User: How can a nanobody grip a site where exposed hydrophobic side chains lie among charged ones? The target is a plasmid stabilization system protein from Betaproteobacteria.

Target: MRVRLLDQAKNDLVALGQYYRDVGGDVLARKMVARIKTPVLSLKDNPDIAPSYELAPGIRRLVVAKGAFLVFYRVRVDVEVLHIRRAARDSATGDELGQIATKE

Starting nanobody: QVQLVESGGGLVQAGGSLRLSCAASGFTSLINSMAWFRRAPGKEREFVAAIILDNGGTFYTDSVKGRFTISRDHAKNTVSLQMNSLRPEDTAVYYCAAEILRSRGGQIHTRIYWGQGTRVTVSA

In silico complex, binder last:
């Protein structure tokens, strides 16, 4: 059993790496990407570690890097990683949502 | 405080199409994902499709893959479900759901809100 990142998950990881590179340079970017990749690669040894995702049964949602990131995956012949994102922070108030709408 | 309002349900012949819409309002937290579920008479509510609003990632139950498409409109916290090649077994009340992630004491918690549902009837 292998761990495969599907195209969207690859793109997600590239975007996260670029974000941290822009913020704090290559060393920070590699460190943060490694904090995602390490537990993702460990899924080959324990593919059922994360619970089923309530809004998409059959998909599992892994929380990594002490709650900083969410990894969405499914178990078939291989572990297929579908999406990777930053976890929502509890700063998502009316103000934060208003800022998102303004930036459009 | 999130309110979810579904629309677009109705009666359609097998092979036909419908487009459902779900608008979220009244939220004070970022909506992480939205989904469609359905309940046929005498059955448990079942998953149909979901979308992660942040990056547009989608998930589908196998029986609708290739026939149904979930899509988003960022500007309005609205999702749509385009349902093509409808079959009588797609007959159900379709419910919209939204997930909000909240951090409390450094822990991540989720809460799911449900709409009232919109009826879809597919006649043979």
């Amino acid at each position: 059993m292998r761990v495969r990142l599907l195209d969207q998950a690859k793109n997600d990881l590239v975007a996260l790496g670029q974000y941290y590179r822009d913020v704090g340079g290559d060393v920070l970017a590699r460190k943060m990407v490694a904090r995602i990749k390490t537990p993702v690669l460990s899924l080959k040894d324990n593919p059922d570690i994360a619970p089923s995702y309530e809004l998409a049964p059959g998909i599992r949602r892994l929380v990594v890097a002490k709650g900083a990131f969410l990894v969405f995956y499914r178990v078939r012949v291989d572990v297929e990683v579908l999406h990777i994102r930053r976890a929502a922070r509890d700063s998502a108030t009316g103000d934060e949502l208003g800022q998102i709408a303004t930036k459009e | 405080q999130v309110q979810l309002v579904e629309s677009g349900g109705g009666l359609v012949q097998a092979g036909g199409s419908l487009r459902l819409s779900c608008a979220a309002s009244g939220f004070t937290s970022l909506i992480n994902s939205m989904a469609w579920f359905r309940r046929a008479p005498g059955k448990e509510r079942e998953f149909v499709a979901a979308i992660i609003l942040d990056n547009g990632g989608t998930f589908y139950t196998d029986s609708v893959k290739g026939r149904f498409t979930i899509s988003r409109d960022h500007a309005k916290n609205t999702v749509s479900l385009q349902m093509n090649s409808l079959r009588p077994e797609d007959t159900a009340v379709y419910y919209c759901a939204a997930e909000i992630l909240r951090s409390r004491g450094g822990q991540i918690h989720t809460r799911i809100y449900w709409g009232q549902g919109t009826r879809v009837t597919v006649s043979a």

Reply: It has to cover the nonpolar surface while leaving nearby charges with partners or water. The starting binder surrounds target Leu55 and Phe72 with hydrophobic residues and makes polar contacts with target Tyr53, Arg61 and Arg85. All structures and outcomes here are computed predictions, with no binding measurements behind them. Numbering is sequential along each chain rather than by an antibody scheme.

User: What does D54R/Q107R do?

Reply: Predicted binding is reduced. Binder Asp54 in CDR2 rests against target Arg85, while Gln107 in CDR3 has no steady partner. The variant cannot be placed reliably, so its contacts are unknown.

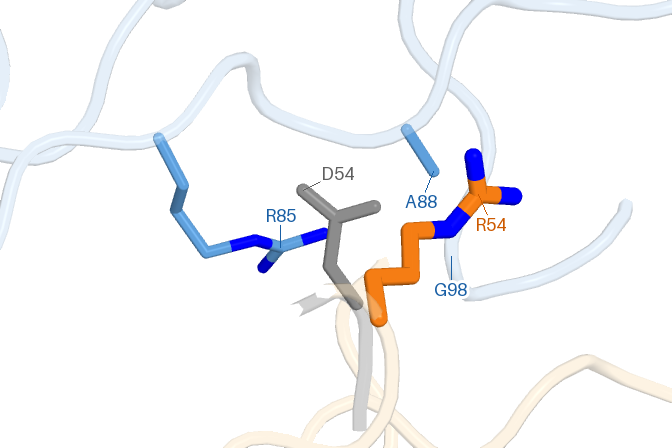
D54R near target Arg85 and Ala88, with the old side chain gray, the new one orange and target residues blue. Here and below, any dashes link polar atoms that lie close in one sampled model; the description keeps to bonds found in a majority of the models.

User: And N55S?

Reply: Predicted binding is essentially unchanged. This CDR2 asparagine only grazes target His83. Serine hydrogen-bonds to it, but binder Phe59 loses its contact with that histidine, perhaps offsetting the gain.

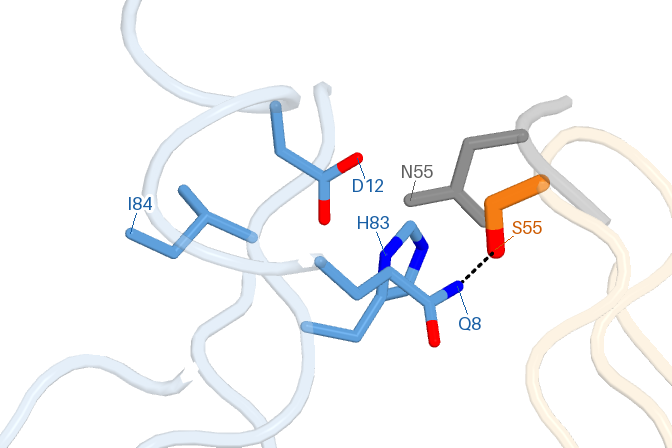
N55S beside target Asp12, His83 and Ile84.

User: What about D54R alone?

Reply: The modelled interaction gets weaker. Arginine replaces a negative charge beside target Arg85 with a positive one. Repulsion in this setting is plausible, though no dependable structure confirms it.

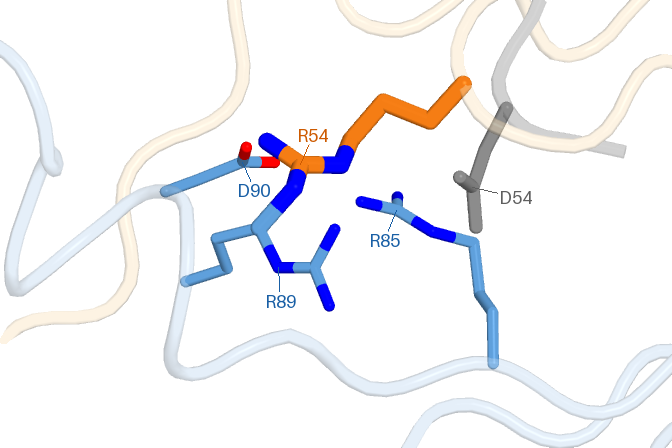
D54R with target Arg85, Arg89 and Asp90.

User: How does M34V/A35M fare?

Reply: Predicted affinity falls sharply. In CDR1, Ala35 sits against target Leu55, which binder Met34 hardly reaches. A longer side chain at 35 may crowd that leucine, but the pose is uncertain and either replacement could be responsible.

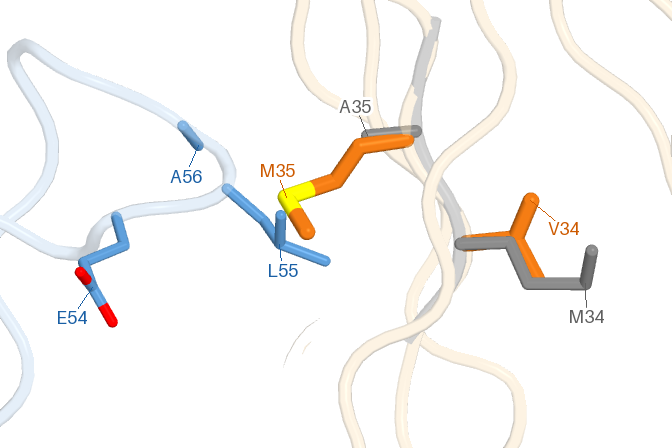
M34V/A35M laid onto the earlier design's pose, near target Glu54, Leu55 and Ala56.

User: What happens with L30I/S103K?

Reply: It is predicted to be tolerated, without a gain. Neither original residue has a steady contact. Ile30 in CDR1 now brushes target Arg89 and Ala92, and Lys103 in CDR3 meets target Gly67, apparently adding little.

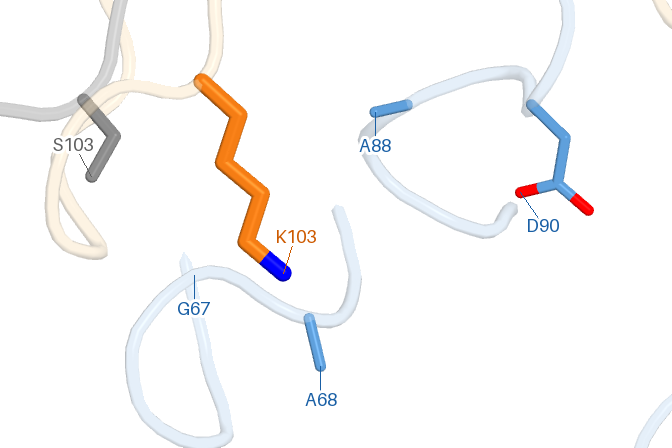
S103K near target Gly67 and Ala68.

User: And G57F/T110N?

Reply: Predicted binding is improved, and this becomes the parent sequence, the base for further variants. Where glycine scarcely reached target His83, Phe57 in CDR2 covers target Gln8, Leu82 and His83. In CDR3, Asn110 trades threonine's faint contact with target Arg61 for a hydrogen bond to target Glu54. Binder Asn55 also gains a hydrogen bond to target His83. Added burial and polar pairing could both contribute.

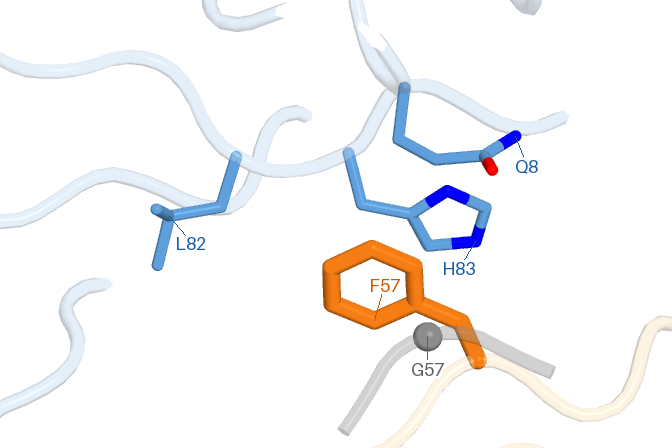
G57F with target Gln8, Leu82 and His83.

User: What does D54R do on this parent sequence?

Reply: Predicted affinity stays about level. Binder Asp54 here forms a salt bridge with target Arg85, and arginine puts like charges together instead. The pose shifts, which may let this background absorb a replacement the starting design could not. Asp54 stays.

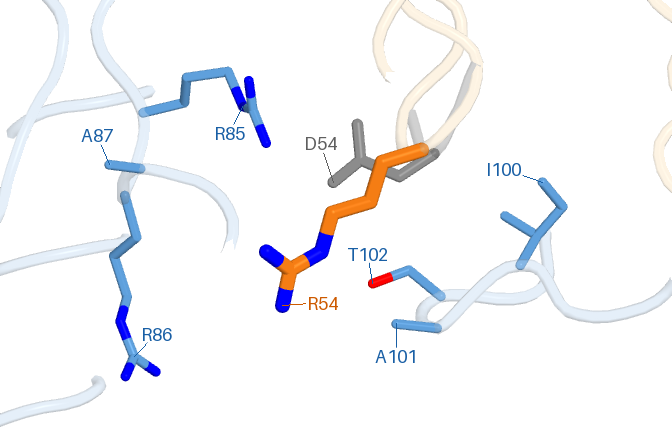
D54R near target Arg85 and Arg86, with the old binder laid onto the new pose.

User: How about M34L/N55F?

Reply: It is inferior by the score. Binder Phe55 lies against target His83 but cannot keep asparagine's hydrogen bond, and binder Leu34 loses methionine's faint contact with target Leu55. The missing bond may matter, although neither replacement is isolated.

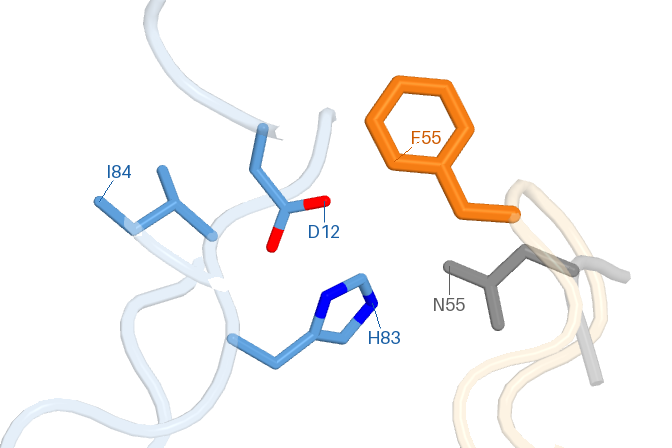
N55F beside target Asp12, His83 and Ile84.

User: And I52Y/E99V?

Reply: This pair is predicted to be severely damaging. Ile52 in CDR2 fits against target Phe72 and Arg85, while Glu99 in CDR3 forms a salt bridge with target Arg61. Tyrosine adds bulk and valine removes the charge. Either could hurt, and no trustworthy pose emerges.

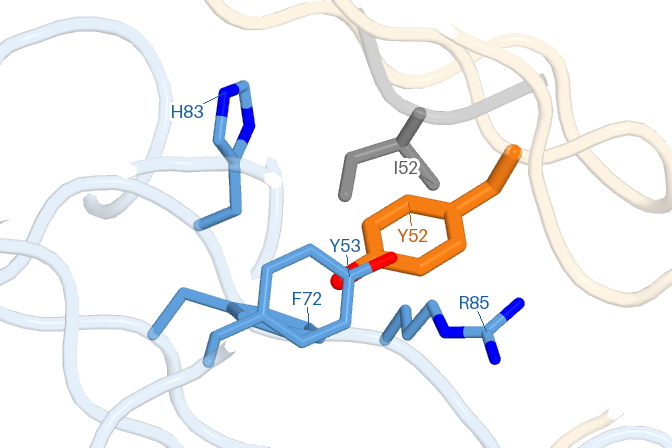
I52Y among target Tyr53, Phe72, His83 and Arg85.

User: What comes of L30D/G106N?

Reply: The modelled interaction is about as strong as before. Binder Asp30 gives up leucine's contacts with target Arg89 and Asp90, while Asn106 in CDR3, like glycine, only skims target Lys66 and Gly67. New hydrogen bonds from binder Thr28 to target Glu96 may compensate.

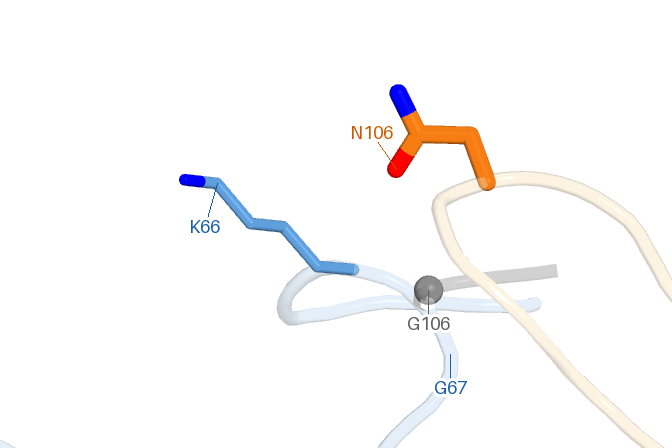
G106N near target Lys66 and Gly67, with the old binder laid onto the new pose.

User: What about N32D?

Reply: Predicted affinity rises greatly, and Asp32 joins the parent sequence. In CDR1, asparagine's hydrogen bond to target Arg85 becomes a salt bridge. Aspartate adds a complementary charge with almost the same shape, which probably explains the gain. Binder Asp54 loses its own bridge to that arginine, suggesting that 32 is the better place for the pairing.

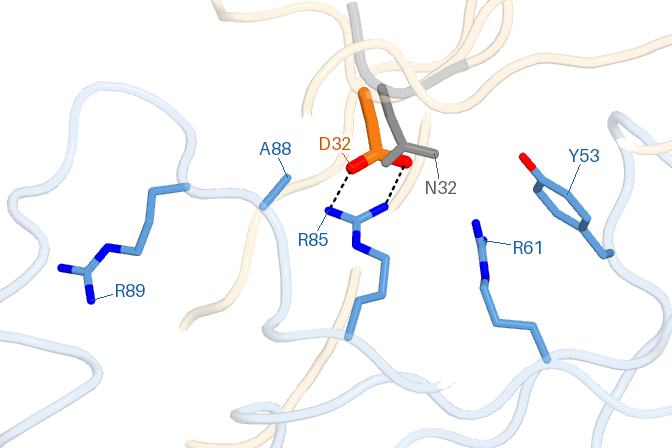
N32D with target Tyr53, Arg61 and Arg85.

User: And F59W?

Reply: Predicted binding is greatly reduced. Both rings at this CDR2 position contact target Tyr53, Ala56, Ile59 and Phe72, so the contacts do not explain the loss. The larger indole may simply fit less well.

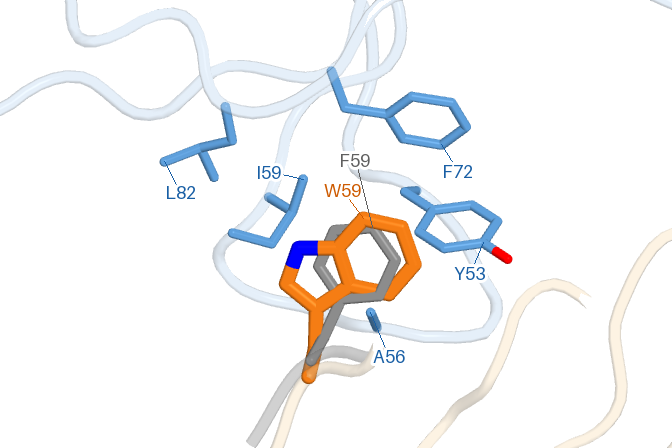
F59W among target Tyr53, Ala56, Ile59 and Phe72.

User: How does A35W fare?

Reply: The modelled interaction gets much weaker, with no reliable placement of the binder. Its small Ala35 lies directly against target Leu55, probably leaving no room for tryptophan. Crowding would also fit the variant carrying methionine here.

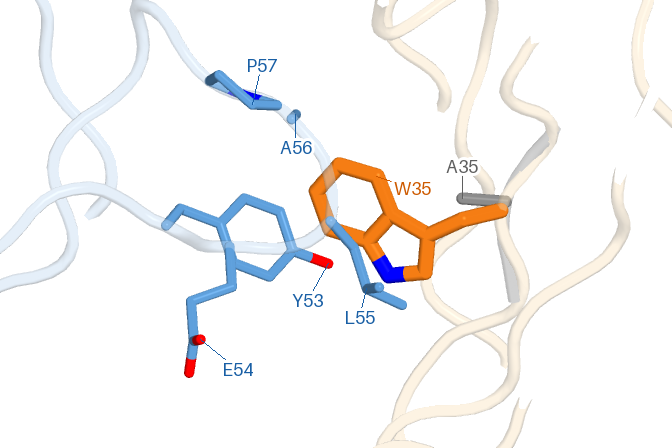
A35W laid onto the earlier design's pose, near target Tyr53, Leu55 and Pro57.

User: What does F57H/I112R do?

Reply: It is far inferior by the score. Binder His57 retains contact with target Gln8 and His83 but loses Leu82. In CDR3, Arg112 keeps isoleucine's contacts with target Glu54 and Leu55 and adds a salt bridge to that glutamate. However, the pose moves and binder Asn110 loses its hydrogen bond there, so a new charge pair need not bring a net gain.

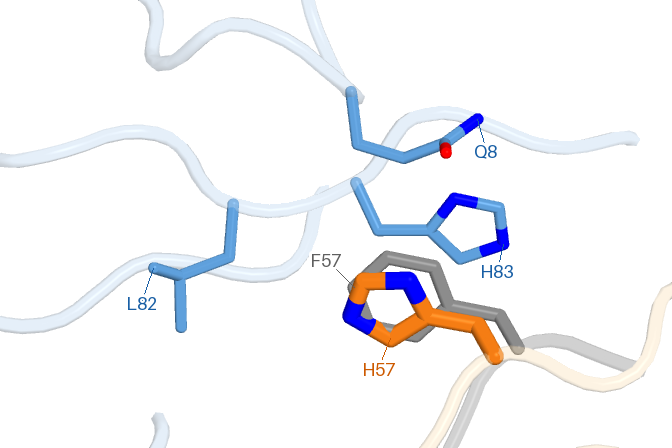
F57H with target Gln8, Leu82 and His83.

User: And D32H/R102K?

Reply: Predicted affinity falls. Binder His32 only grazes target Arg85, losing aspartate's salt bridge, although binder Asp54 regains its own. In CDR3, Lys102 reaches target Ile100, whereas arginine had no steady partner.

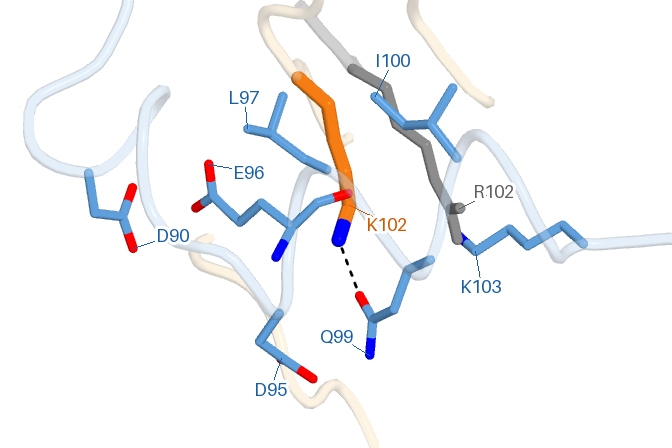
R102K near target Glu96, Leu97 and Ile100.

User: What about R102K alone?

Reply: Predicted binding is effectively unchanged, and Arg102 stays. Neither side chain holds a steady target contact here. That points to D32H as the likely cause of the pair's loss.

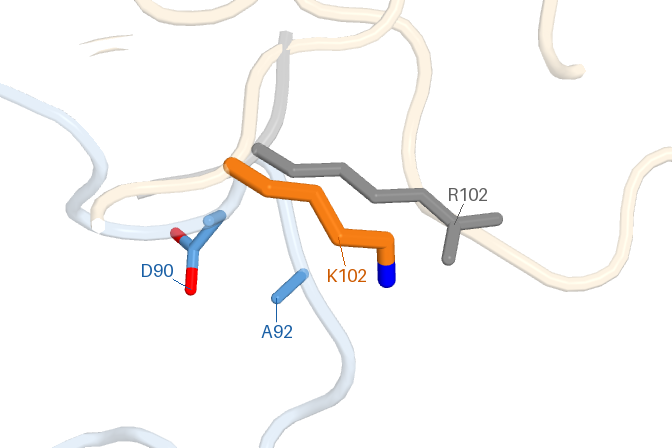
R102K with target Asp90 and Ala92.

User: How about F57N/G106D?

Reply: It is predicted to be highly damaging. Binder Asn57 hydrogen-bonds to target Gln8 and His83 but loses Leu82, binder Asp106 presses on target Lys66, which glycine only skimmed, and the pose shifts. Polar bonds may be a poor substitute for the phenyl ring, though Asp106 could share the blame.

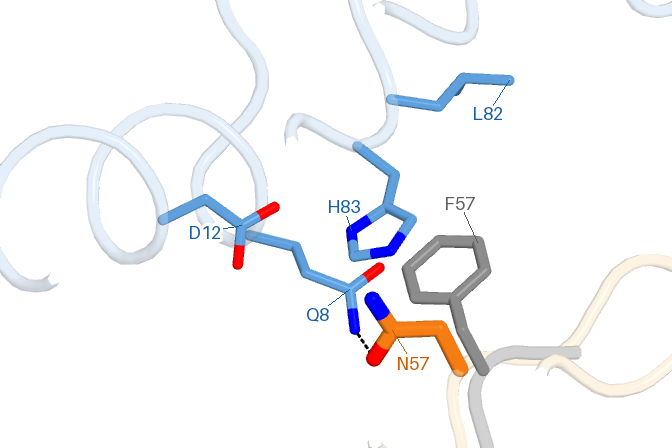
F57N with target Gln8, Leu82 and His83.

User: What happens with L30S/S103I?

Reply: The modelled interaction gets stronger, and both replacements enter the parent sequence. Binder Ile103 settles against target Leu70, whereas serine merely brushed target Leu97. Binder Ser30 has no steady contact, and leucine there hardly reached target Asp90. The new hydrophobic contact is a plausible cause, but is not isolated. Binder Phe57 loses touch with target Leu82, so that contact appears dispensable.

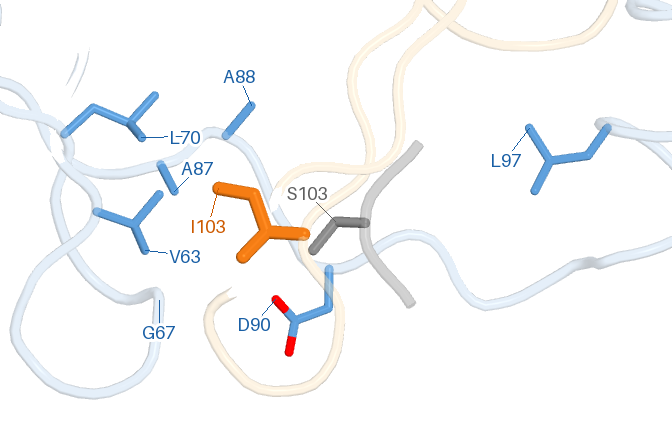
S103I near target Val63, Leu70 and Leu97.

User: And I52F?

Reply: Predicted affinity falls steeply. Binder Phe52 keeps contact with target Phe72 and gains Tyr53 and His83, but leaves Arg85. The binder shifts, and its Phe37, Phe57 and Phe59 each lose a contact. The ring seems too bulky to preserve the surrounding fit, despite new polar contacts elsewhere.

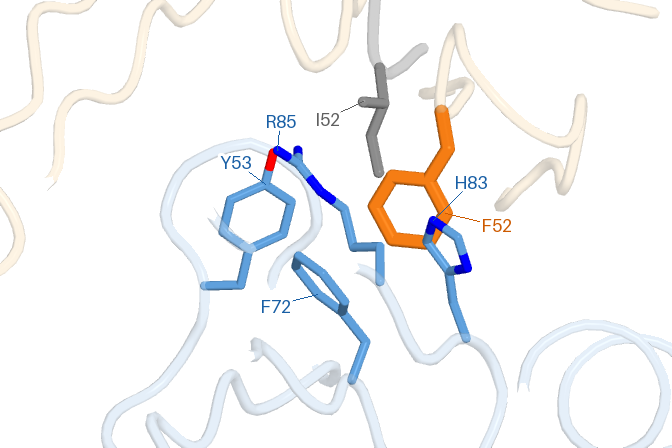
I52F among target Tyr53, Phe72, His83 and Arg85.

User: Which design ranks highest overall?

Reply: The one carrying L30S/N32D/G57F/S103I/T110N. Its predicted binding is far better than the starting design's, and its interface is modelled with confidence.

Final nanobody: QVQLVESGGGLVQAGGSLRLSCAASGFTSSIDSMAWFRRAPGKEREFVAAIILDNGFTFYTDSVKGRFTISRDHAKNTVSLQMNSLRPEDTAVYYCAAEILRIRGGQIHNRIYWGQGTRVTVSA

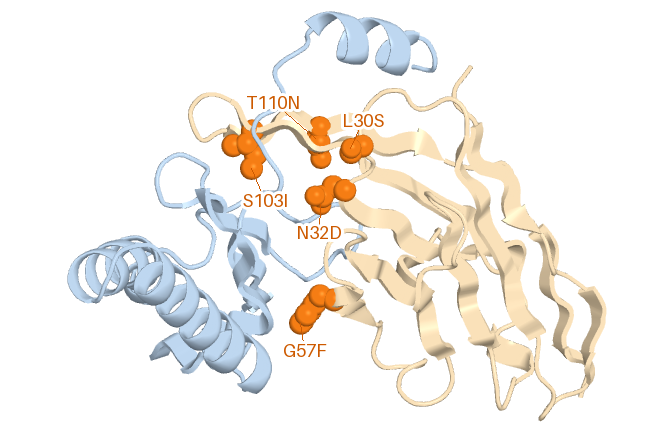
The whole final complex, with the target pale blue, the binder pale orange and side chains that differ from the start as orange spheres.

User: What does this target want from a binder?

Reply: The predictions favor a closely fitted hydrophobic surface with well-placed acidic residues. Binder Ala35, Ile112 and the framework residues Phe37 and Phe47 enclose target Leu55, while binder Ile52 and Phe59 cover target Phe72. The clearest single gain is binder Asp32 facing target Arg85, and binder Glu99 similarly pairs with target Arg61.

Around that core, they favor phenylalanine at binder position 57 against target Gln8 and His83, isoleucine at 103 against target Leu70, and asparagine at 110 bonding to target Glu54, although each is supported only by paired replacements. A small hydrogen-bonding residue at binder position 55 appears to suit target His83, while binder positions 30 and 102 look permissive.

The predictions argue against extra bulk at binder positions 35, 52 and 59, against losing the negative charge at 32 and, less certainly, against polar side chains at 57.